Replacements in a minibinder against a bacterial DUF433 domain-containing protein

The surface that the binder covers on this bacterial DUF433 domain-containing protein is mostly helical, with a short loop along one side. It presents leucine, valine and alanine side chains among acidic and basic residues. The binder is a helical minibinder of 87 residues that faces it with its second and third helices. All structures and outcomes here are computed predictions, and none has been checked by experiment.

Target sequence: MSAPDPLITTSPDRLSGTPVFAGTPVPVQTLVEYLEAGDSLDDFLADFPSVSREHAVAVLEVAKSALLDKAVAT

Starting binder sequence: SMTLKERVQAALKKAQDDLEAMKNGEVDDLDDVVAKGIVTFMGLSKSIDEAASSMSDELKAEIGELFKQLMDTLDEMSKVFDEINAQ

Folding the sequences together gives this model.
Amino acid sequence: MSAPDPLITTSPDRLSGTPVFAGTPVPVQTLVEYLEAGDSLDDFLADFPSVSREHAVAVLEVAKSALLDKAVAT
Amino acid sequence: SMTLKERVQAALKKAQDDLEAMKNGEVDDLDDVVAKGIVTFMGLSKSIDEAASSMSDELKAEIGELFKQLMDTLDEMSKVFDEINAQ
């Protein structure tokens, strides 16, 4: 994976190691949950202003690519 | 309540409609459309994985073909998105 560095880091302050948007405490899962609930990308960005629009889209594209790689490998 | 196959079919139809709308300049918020498409794809991937052991081989093949078309459509949407934003 050769994304602009860094996009995602893990949260090291707990055993979970939750994936977060790099340079923020915001979990990537929070964006997923907003969109699954029917909220807009703008709703998410307003609530979590430390995450840029470009950053949010880039992270989702990386997640899609990881799933495509997994589907090909099987 | 929709079956898993119907959910994949609906997502494919929506992605195809969204792709066409993007190409025609008919989408107000390109980022939102692409982001929601990806999240729908992620949710369906999980649902398919969870249901796999309970599906017949025939149903798995049918859903697999539809899901592949969805992946291809979303990949094309990402390419169109990148082309538009590079302008």

Each round applies replacements to the best design so far, and every replacement is in the binder.

Round 1 tries V39->W/S78->H. Binder V39, on the second helix, nestles against target V32, L35, E36 and L60, while S78, on the third, hydrogen-bonds to target E61. The variant is predicted to bind far less tightly than the starting design. It has no reliable placement on the target. Tryptophan may be too large for the valine's space, though the histidine could also contribute.

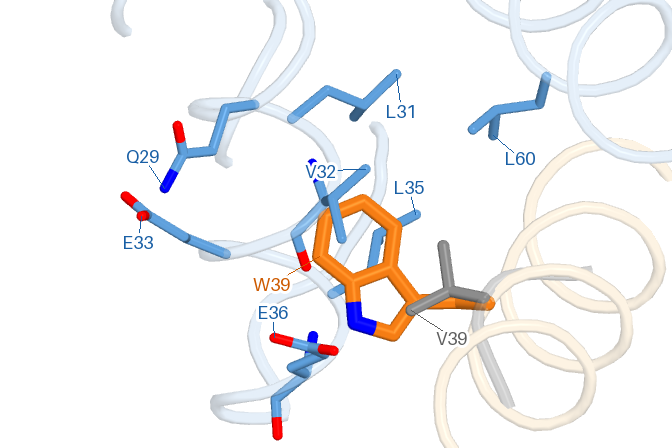
V39->W laid onto the earlier pose near target V32, L35, E36 and L60, with the old side chain gray, the new one orange and target residues blue. Dashes in these pictures mark polar contacts in a single prediction; some don't hold up in repeat predictions, and the text doesn't count them.

Round 2 combines D29->E/D32->E/V39->S. Binder D29, in a loop, forms a salt bridge with target R53 near the like-charged D42. Binder D32 touches target S40 and hydrogen-bonds to the L41 backbone, and V39 sits as before. Swapped into the starting design, these changes sharply impair predicted binding. The bound arrangement is uncertain, but serine plausibly gives up nonpolar packing, and the longer glutamates may misplace their carboxylates.

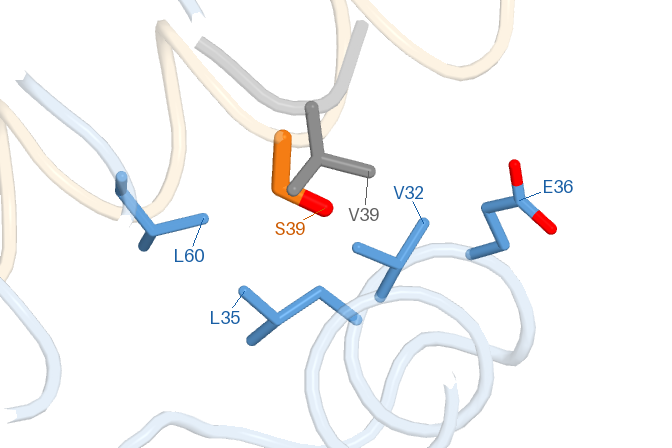
V39->S beside target V32, L35, E36 and L60.

Round 3 makes D32->E/V39->K, changing the aspartate at the target loop and the valine against target V32 and L35. In the model, this pair strongly disfavors binding. No dependable complex emerges. Burying a lysine's charge among nonpolar side chains could be costly, but its effect is not separated from the glutamate's.

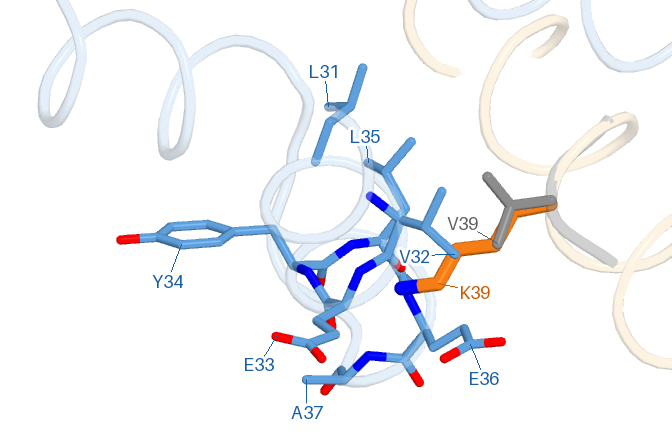
V39->K laid onto the earlier pose near target V32, L35 and E36.

Round 4 assesses D29->Y/M42->W. Binder D29 pairs with target R53, and M42, on the second helix, rests on target A63 and L67. The variant is expected to bind much more weakly than the starting design. Its contacts cannot be assigned. Tyrosine cannot keep the salt bridge, and a rigid tryptophan may not fit where a flexible methionine does.

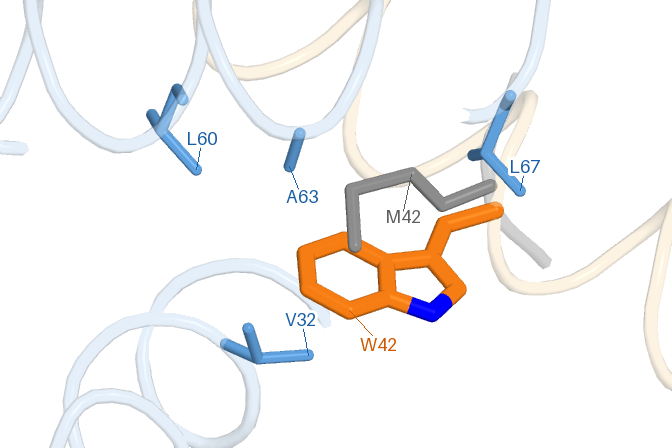
M42->W beside target V32, L60, A63 and L67.

Round 5 makes the single replacement I38->Y, at a second-helix residue lying against target L60, E61 and K64. By prediction, the variant should bind far less tightly than the starting design. The model finds no convincing pose, perhaps because the long ring and its hydroxyl cannot fit where the helices meet.

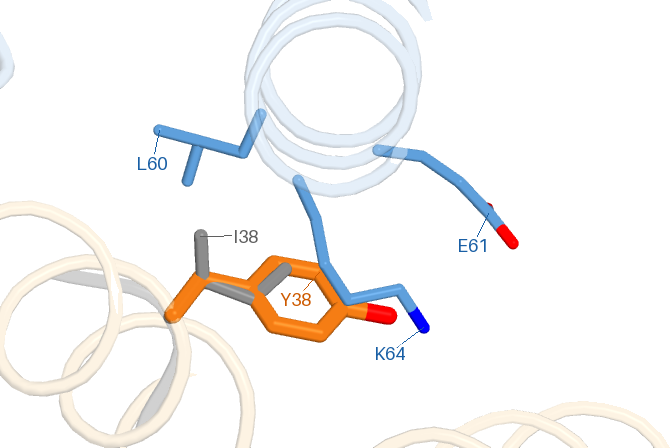
I38->Y beside target L60, E61 and K64.

Round 6 tries A35->F/I38->E. Binder A35 only grazes target L35 and L60, while I38 leans on target L60, E61 and K64. Introduced together, the changes greatly impair computed binding. The pose is unresolved. Glutamate would bring a negative charge close to target E61, and phenylalanine may overfill the gap beside the alanine.

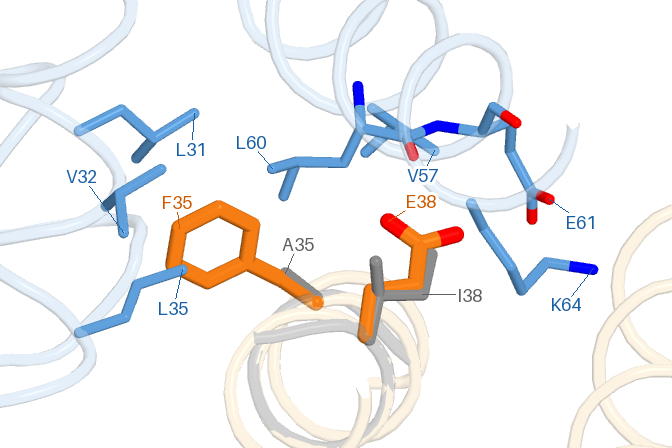
A35->F/I38->E laid onto the earlier pose near target L35, V57, L60, E61 and K64.

Round 7 pairs D32->S/D49->E on the second helix. Binder D32 holds the target loop at S40 and L41, whereas D49 has no consistent partner. The pair is predicted to disfavor binding heavily, and it yields no trustworthy pose. Serine may be too short to reach the loop backbone, although neither change is tested alone. The starting design remains the best so far.

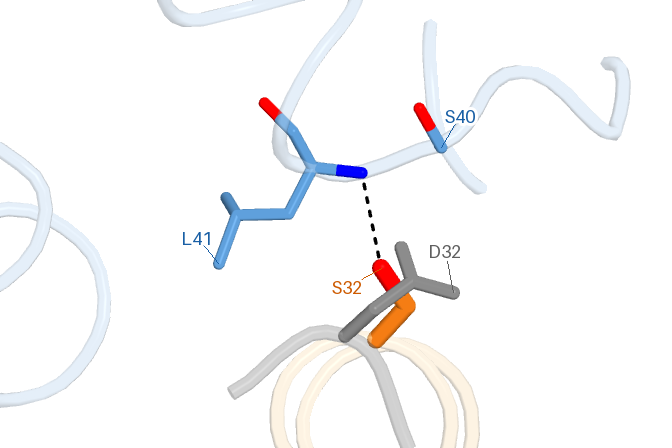
D32->S beside target S40 and L41.

Round 8 assesses F41->A, at a second-helix phenylalanine that lies against target K64 and L67. The variant is predicted to bind much more strongly and becomes the best design so far. Alanine scarcely reaches target L67, but binder M71 now packs against that leucine, D75 meets target L68, and S45 hydrogen-bonds to target K70. Binder I38 loses its contact with target E61. The ring may have been keeping neighboring side chains from settling onto the target.

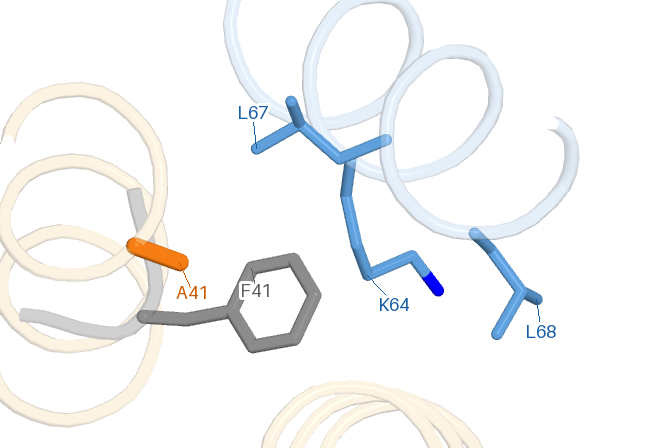
F41->A beside target K64, L67 and L68.

Round 9 carries A41 forward and adds I38->W/V39->F/S45->N. Binder I38 contacts target L60 and K64, V39 contacts target V32, L35 and E36, and S45 bonds to target K70. The variant is expected to bind far less tightly than the best design so far. It cannot be placed with confidence. Adjacent aromatic rings probably crowd a closely packed region, and the asparagine's share is unknown.

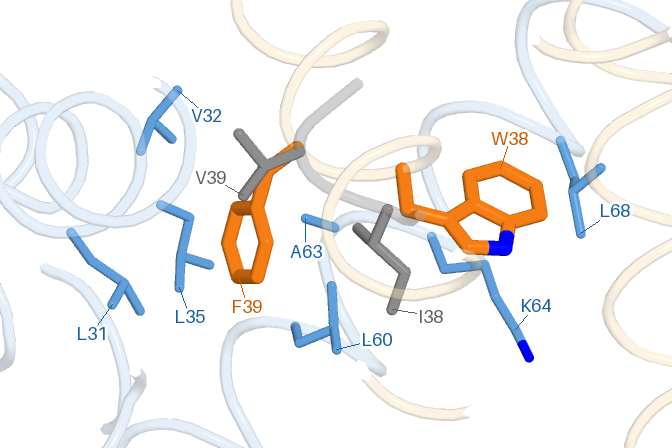
I38->W/V39->F beside target V32, L35, L60 and K64.

Round 10 tries K68->I/D72->L on the third helix, where binder K68 skims target A71 and D72 skims target L68. Swapped in, the pair boosts predicted binding and is carried forward. Binder I68 packs against target A71 and V72, and binder L72 against target L68. Hydrogen bonds from S45 to target K70 and from S78 to target K64 disappear. Facing this nonpolar patch with aliphatic side chains in place of charges seems to outweigh those losses, though the credit belongs to the pair.

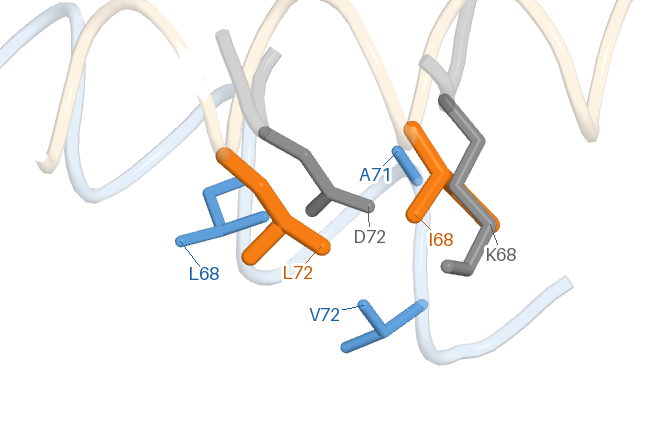
K68->I/D72->L beside target L68, A71 and V72.

Round 11 isolates V39->F, at the valine seated against target V32, L35 and E36. This replacement strongly disfavors binding in the model, relative to the best design so far. Phenylalanine touches the same residues, while binder M42 loses contact with target V32. The extra bulk finds no new partner and appears to disturb a neighbor, which fits the earlier results with large rings here.

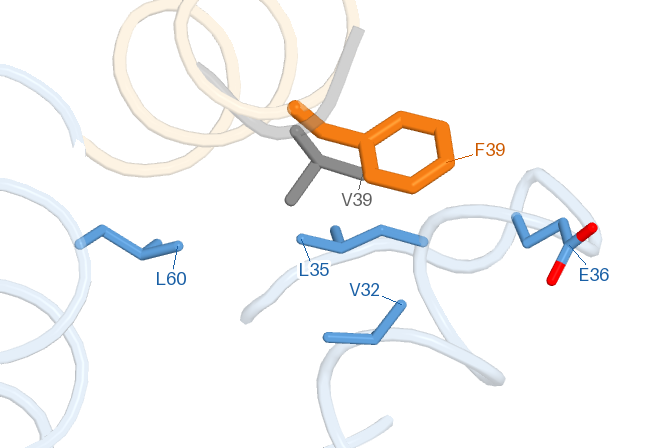
V39->F beside target V32, L35, E36 and L60.

Round 12 assesses L74->M/S78->A on the third helix. Binder L74 lightly brushes target K64, and S78 hydrogen-bonds to target E61. Computed binding is weaker than for the best design so far. Methionine now packs against target K64, but alanine only grazes that lysine and cannot bond to the glutamate. Losing the hydroxyl may cost more than the added packing returns.

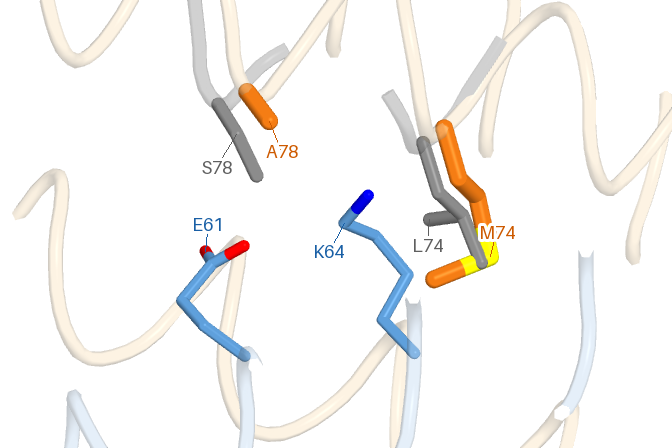
L74->M/S78->A beside target E61 and K64.

Round 13 combines V34->I/A35->L/F81->R. Binder V34 just reaches target E61, A35 has glancing contact with target L35 and L60, and F81, late in the third helix, has no steady partner in this design. The variant is predicted to bind more tightly and becomes the best design so far.

The new leucine packs against target L41, V57 and L60, and the arginine forms a salt bridge with target E61, which I34 still hardly touches. Binder D32 shifts its packing from target S40 to L41, K36 hydrogen-bonds to the backbone of target D39, and S78 bonds to target K64. Filling a nonpolar gap and pairing a charge are both plausible gains, but neither is isolated.

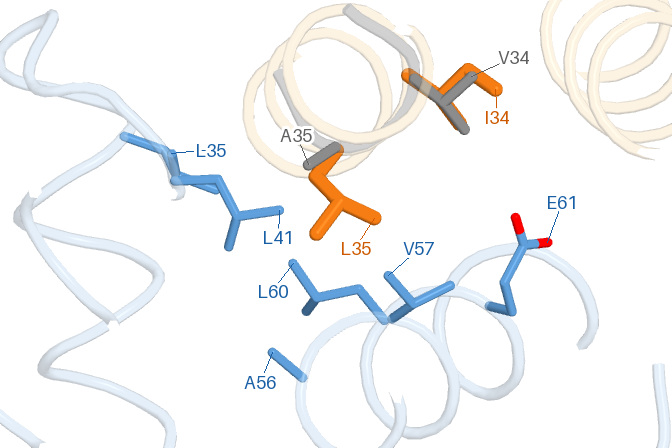
V34->I/A35->L beside target L35, L41, V57, L60 and E61.

Round 14 tries D31->L/I34->Y/M71->Y. Binder D31 forms a salt bridge with target R53 and touches V57, I34 brushes target E61, and M71 spans target K64, L67 and L68. Put into the best design so far, the changes impair predicted binding. Binder Y34 gains a hydrogen bond to target E61 and packing against K64, but Y71 misses target L67. Neither L31 nor D29 now pairs with target R53, and binder D32 and L35 lose packing on target L41 and V57, respectively. Loosening around the arginine may outweigh the new contacts.

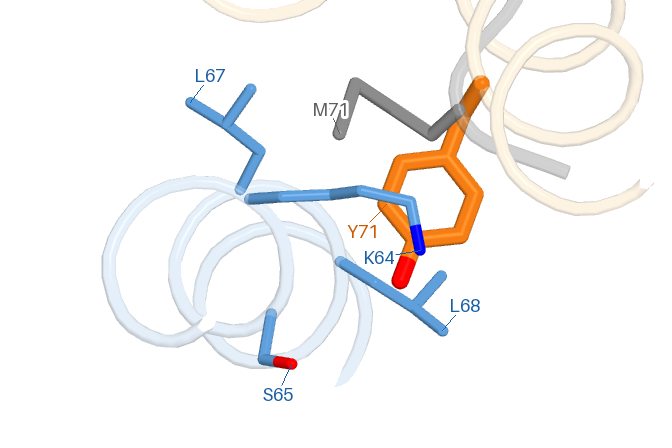
M71->Y beside target K64, S65, L67 and L68.

Round 15 makes A41->F, returning the original residue where alanine lightly touches target L67. The replacement disfavors modelled binding compared with the best design so far. The ring again lies on target K64 and L67, and binder I38 regains target E61, but M71 loses target K64 and L67, and I68 loses target A71. As in round 8, the ring seems to make its contacts at the third helix's expense.

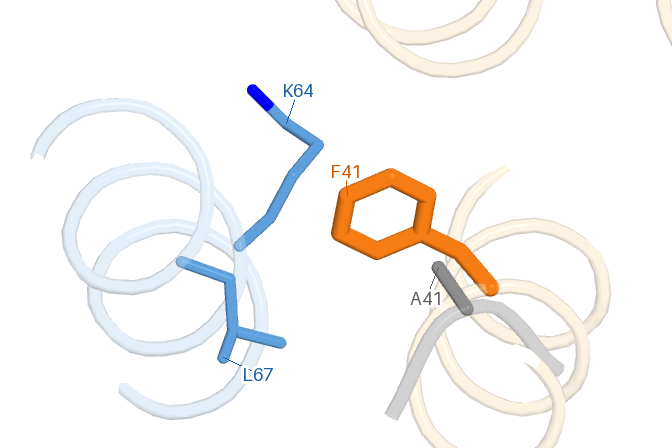
A41->F beside target K64 and L67.

Round 16 assesses D75->Y/S78->Y. Binder D75 packs against target K64 and forms a salt bridge with it, while S78 hydrogen-bonds to target E61 and K64. Predicted binding is much weaker than for the best design so far. No reliable pose is available, but the tyrosines remove a charge pairing and probably crowd a polar network built from short side chains.

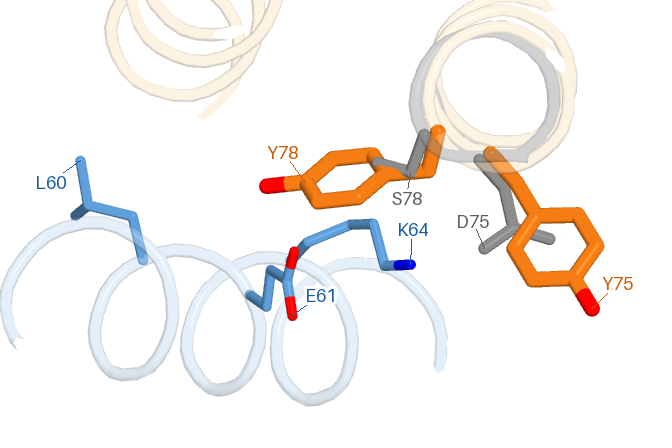
D75->Y/S78->Y beside target L60, E61 and K64.

Round 17 combines D31->W/V39->I/R81->K. Binder D31 pairs with target R53 and touches V57, V39 sits against target V32, L35 and E36, and R81 pairs with target E61. The variant is expected to bind far less tightly than the best design so far. Tryptophan lies on target V57 and E61, and isoleucine adds contact with target L60, but lysine finds no steady partner. The salt bridges to target R53 vanish, along with the hold of binder D32 on target L41. These losses could explain the drop, so the isoleucine alone cannot be judged.

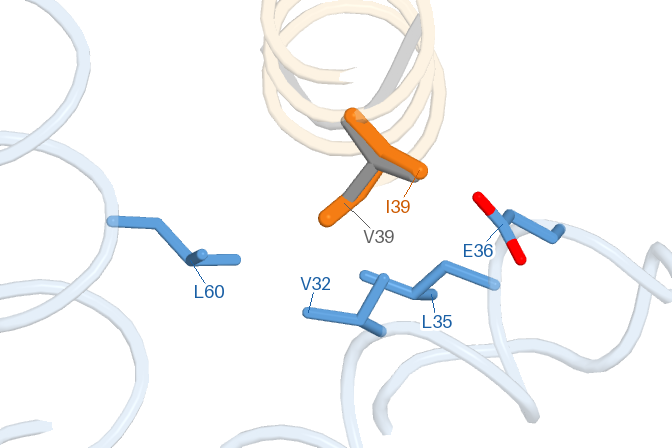
V39->I beside target V32, L35, E36 and L60.

The best design overall is that of round 13, which carries V34->I/A35->L/F41->A/K68->I/D72->L/F81->R. It is predicted to bind far better than the start, with a confidently modelled interface.

Final binder sequence: SMTLKERVQAALKKAQDDLEAMKNGEVDDLDDVILKGIVTAMGLSKSIDEAASSMSDELKAEIGELFIQLMLTLDEMSKVRDEINAQ

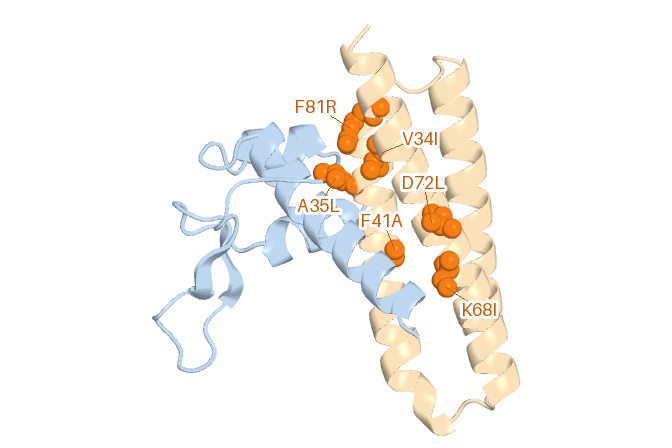
The final complex, with the target pale blue, the binder pale orange and side chains that differ from the start as orange spheres.

The predictions favor a binder with an aliphatic center. On its second helix, L35, I38, V39 and M42 cover target V32, L35, L41, V57, L60 and L67. On its third, I68, M71 and L72, joined by the aromatic F67, cover target L67, L68 and A71. Alanine is preferred to phenylalanine at binder position 41, a comparison made in both directions, probably because it lets the third helix settle.

Around that center, the predictions favor matched polar partners: binder aspartates at 29 and 31 for target R53, at 75 for target K64 and at 49 for target K70, with serine at 78 and arginine at 81 for target E61. Binder D32 and K36 hold the backbone of the target loop. These preferences rest on modelled contacts and combined replacements, so each is less certain individually.

The clearest things to avoid are aromatic rings at binder positions 38, 39 and 41. Variants that put a charge at 38 or 39, or give up the polar contacts with target R53, E61, K64 or the loop, also fare worse. Added bulk appears to help predicted binding where it fills an open nonpolar space without displacing its neighbors.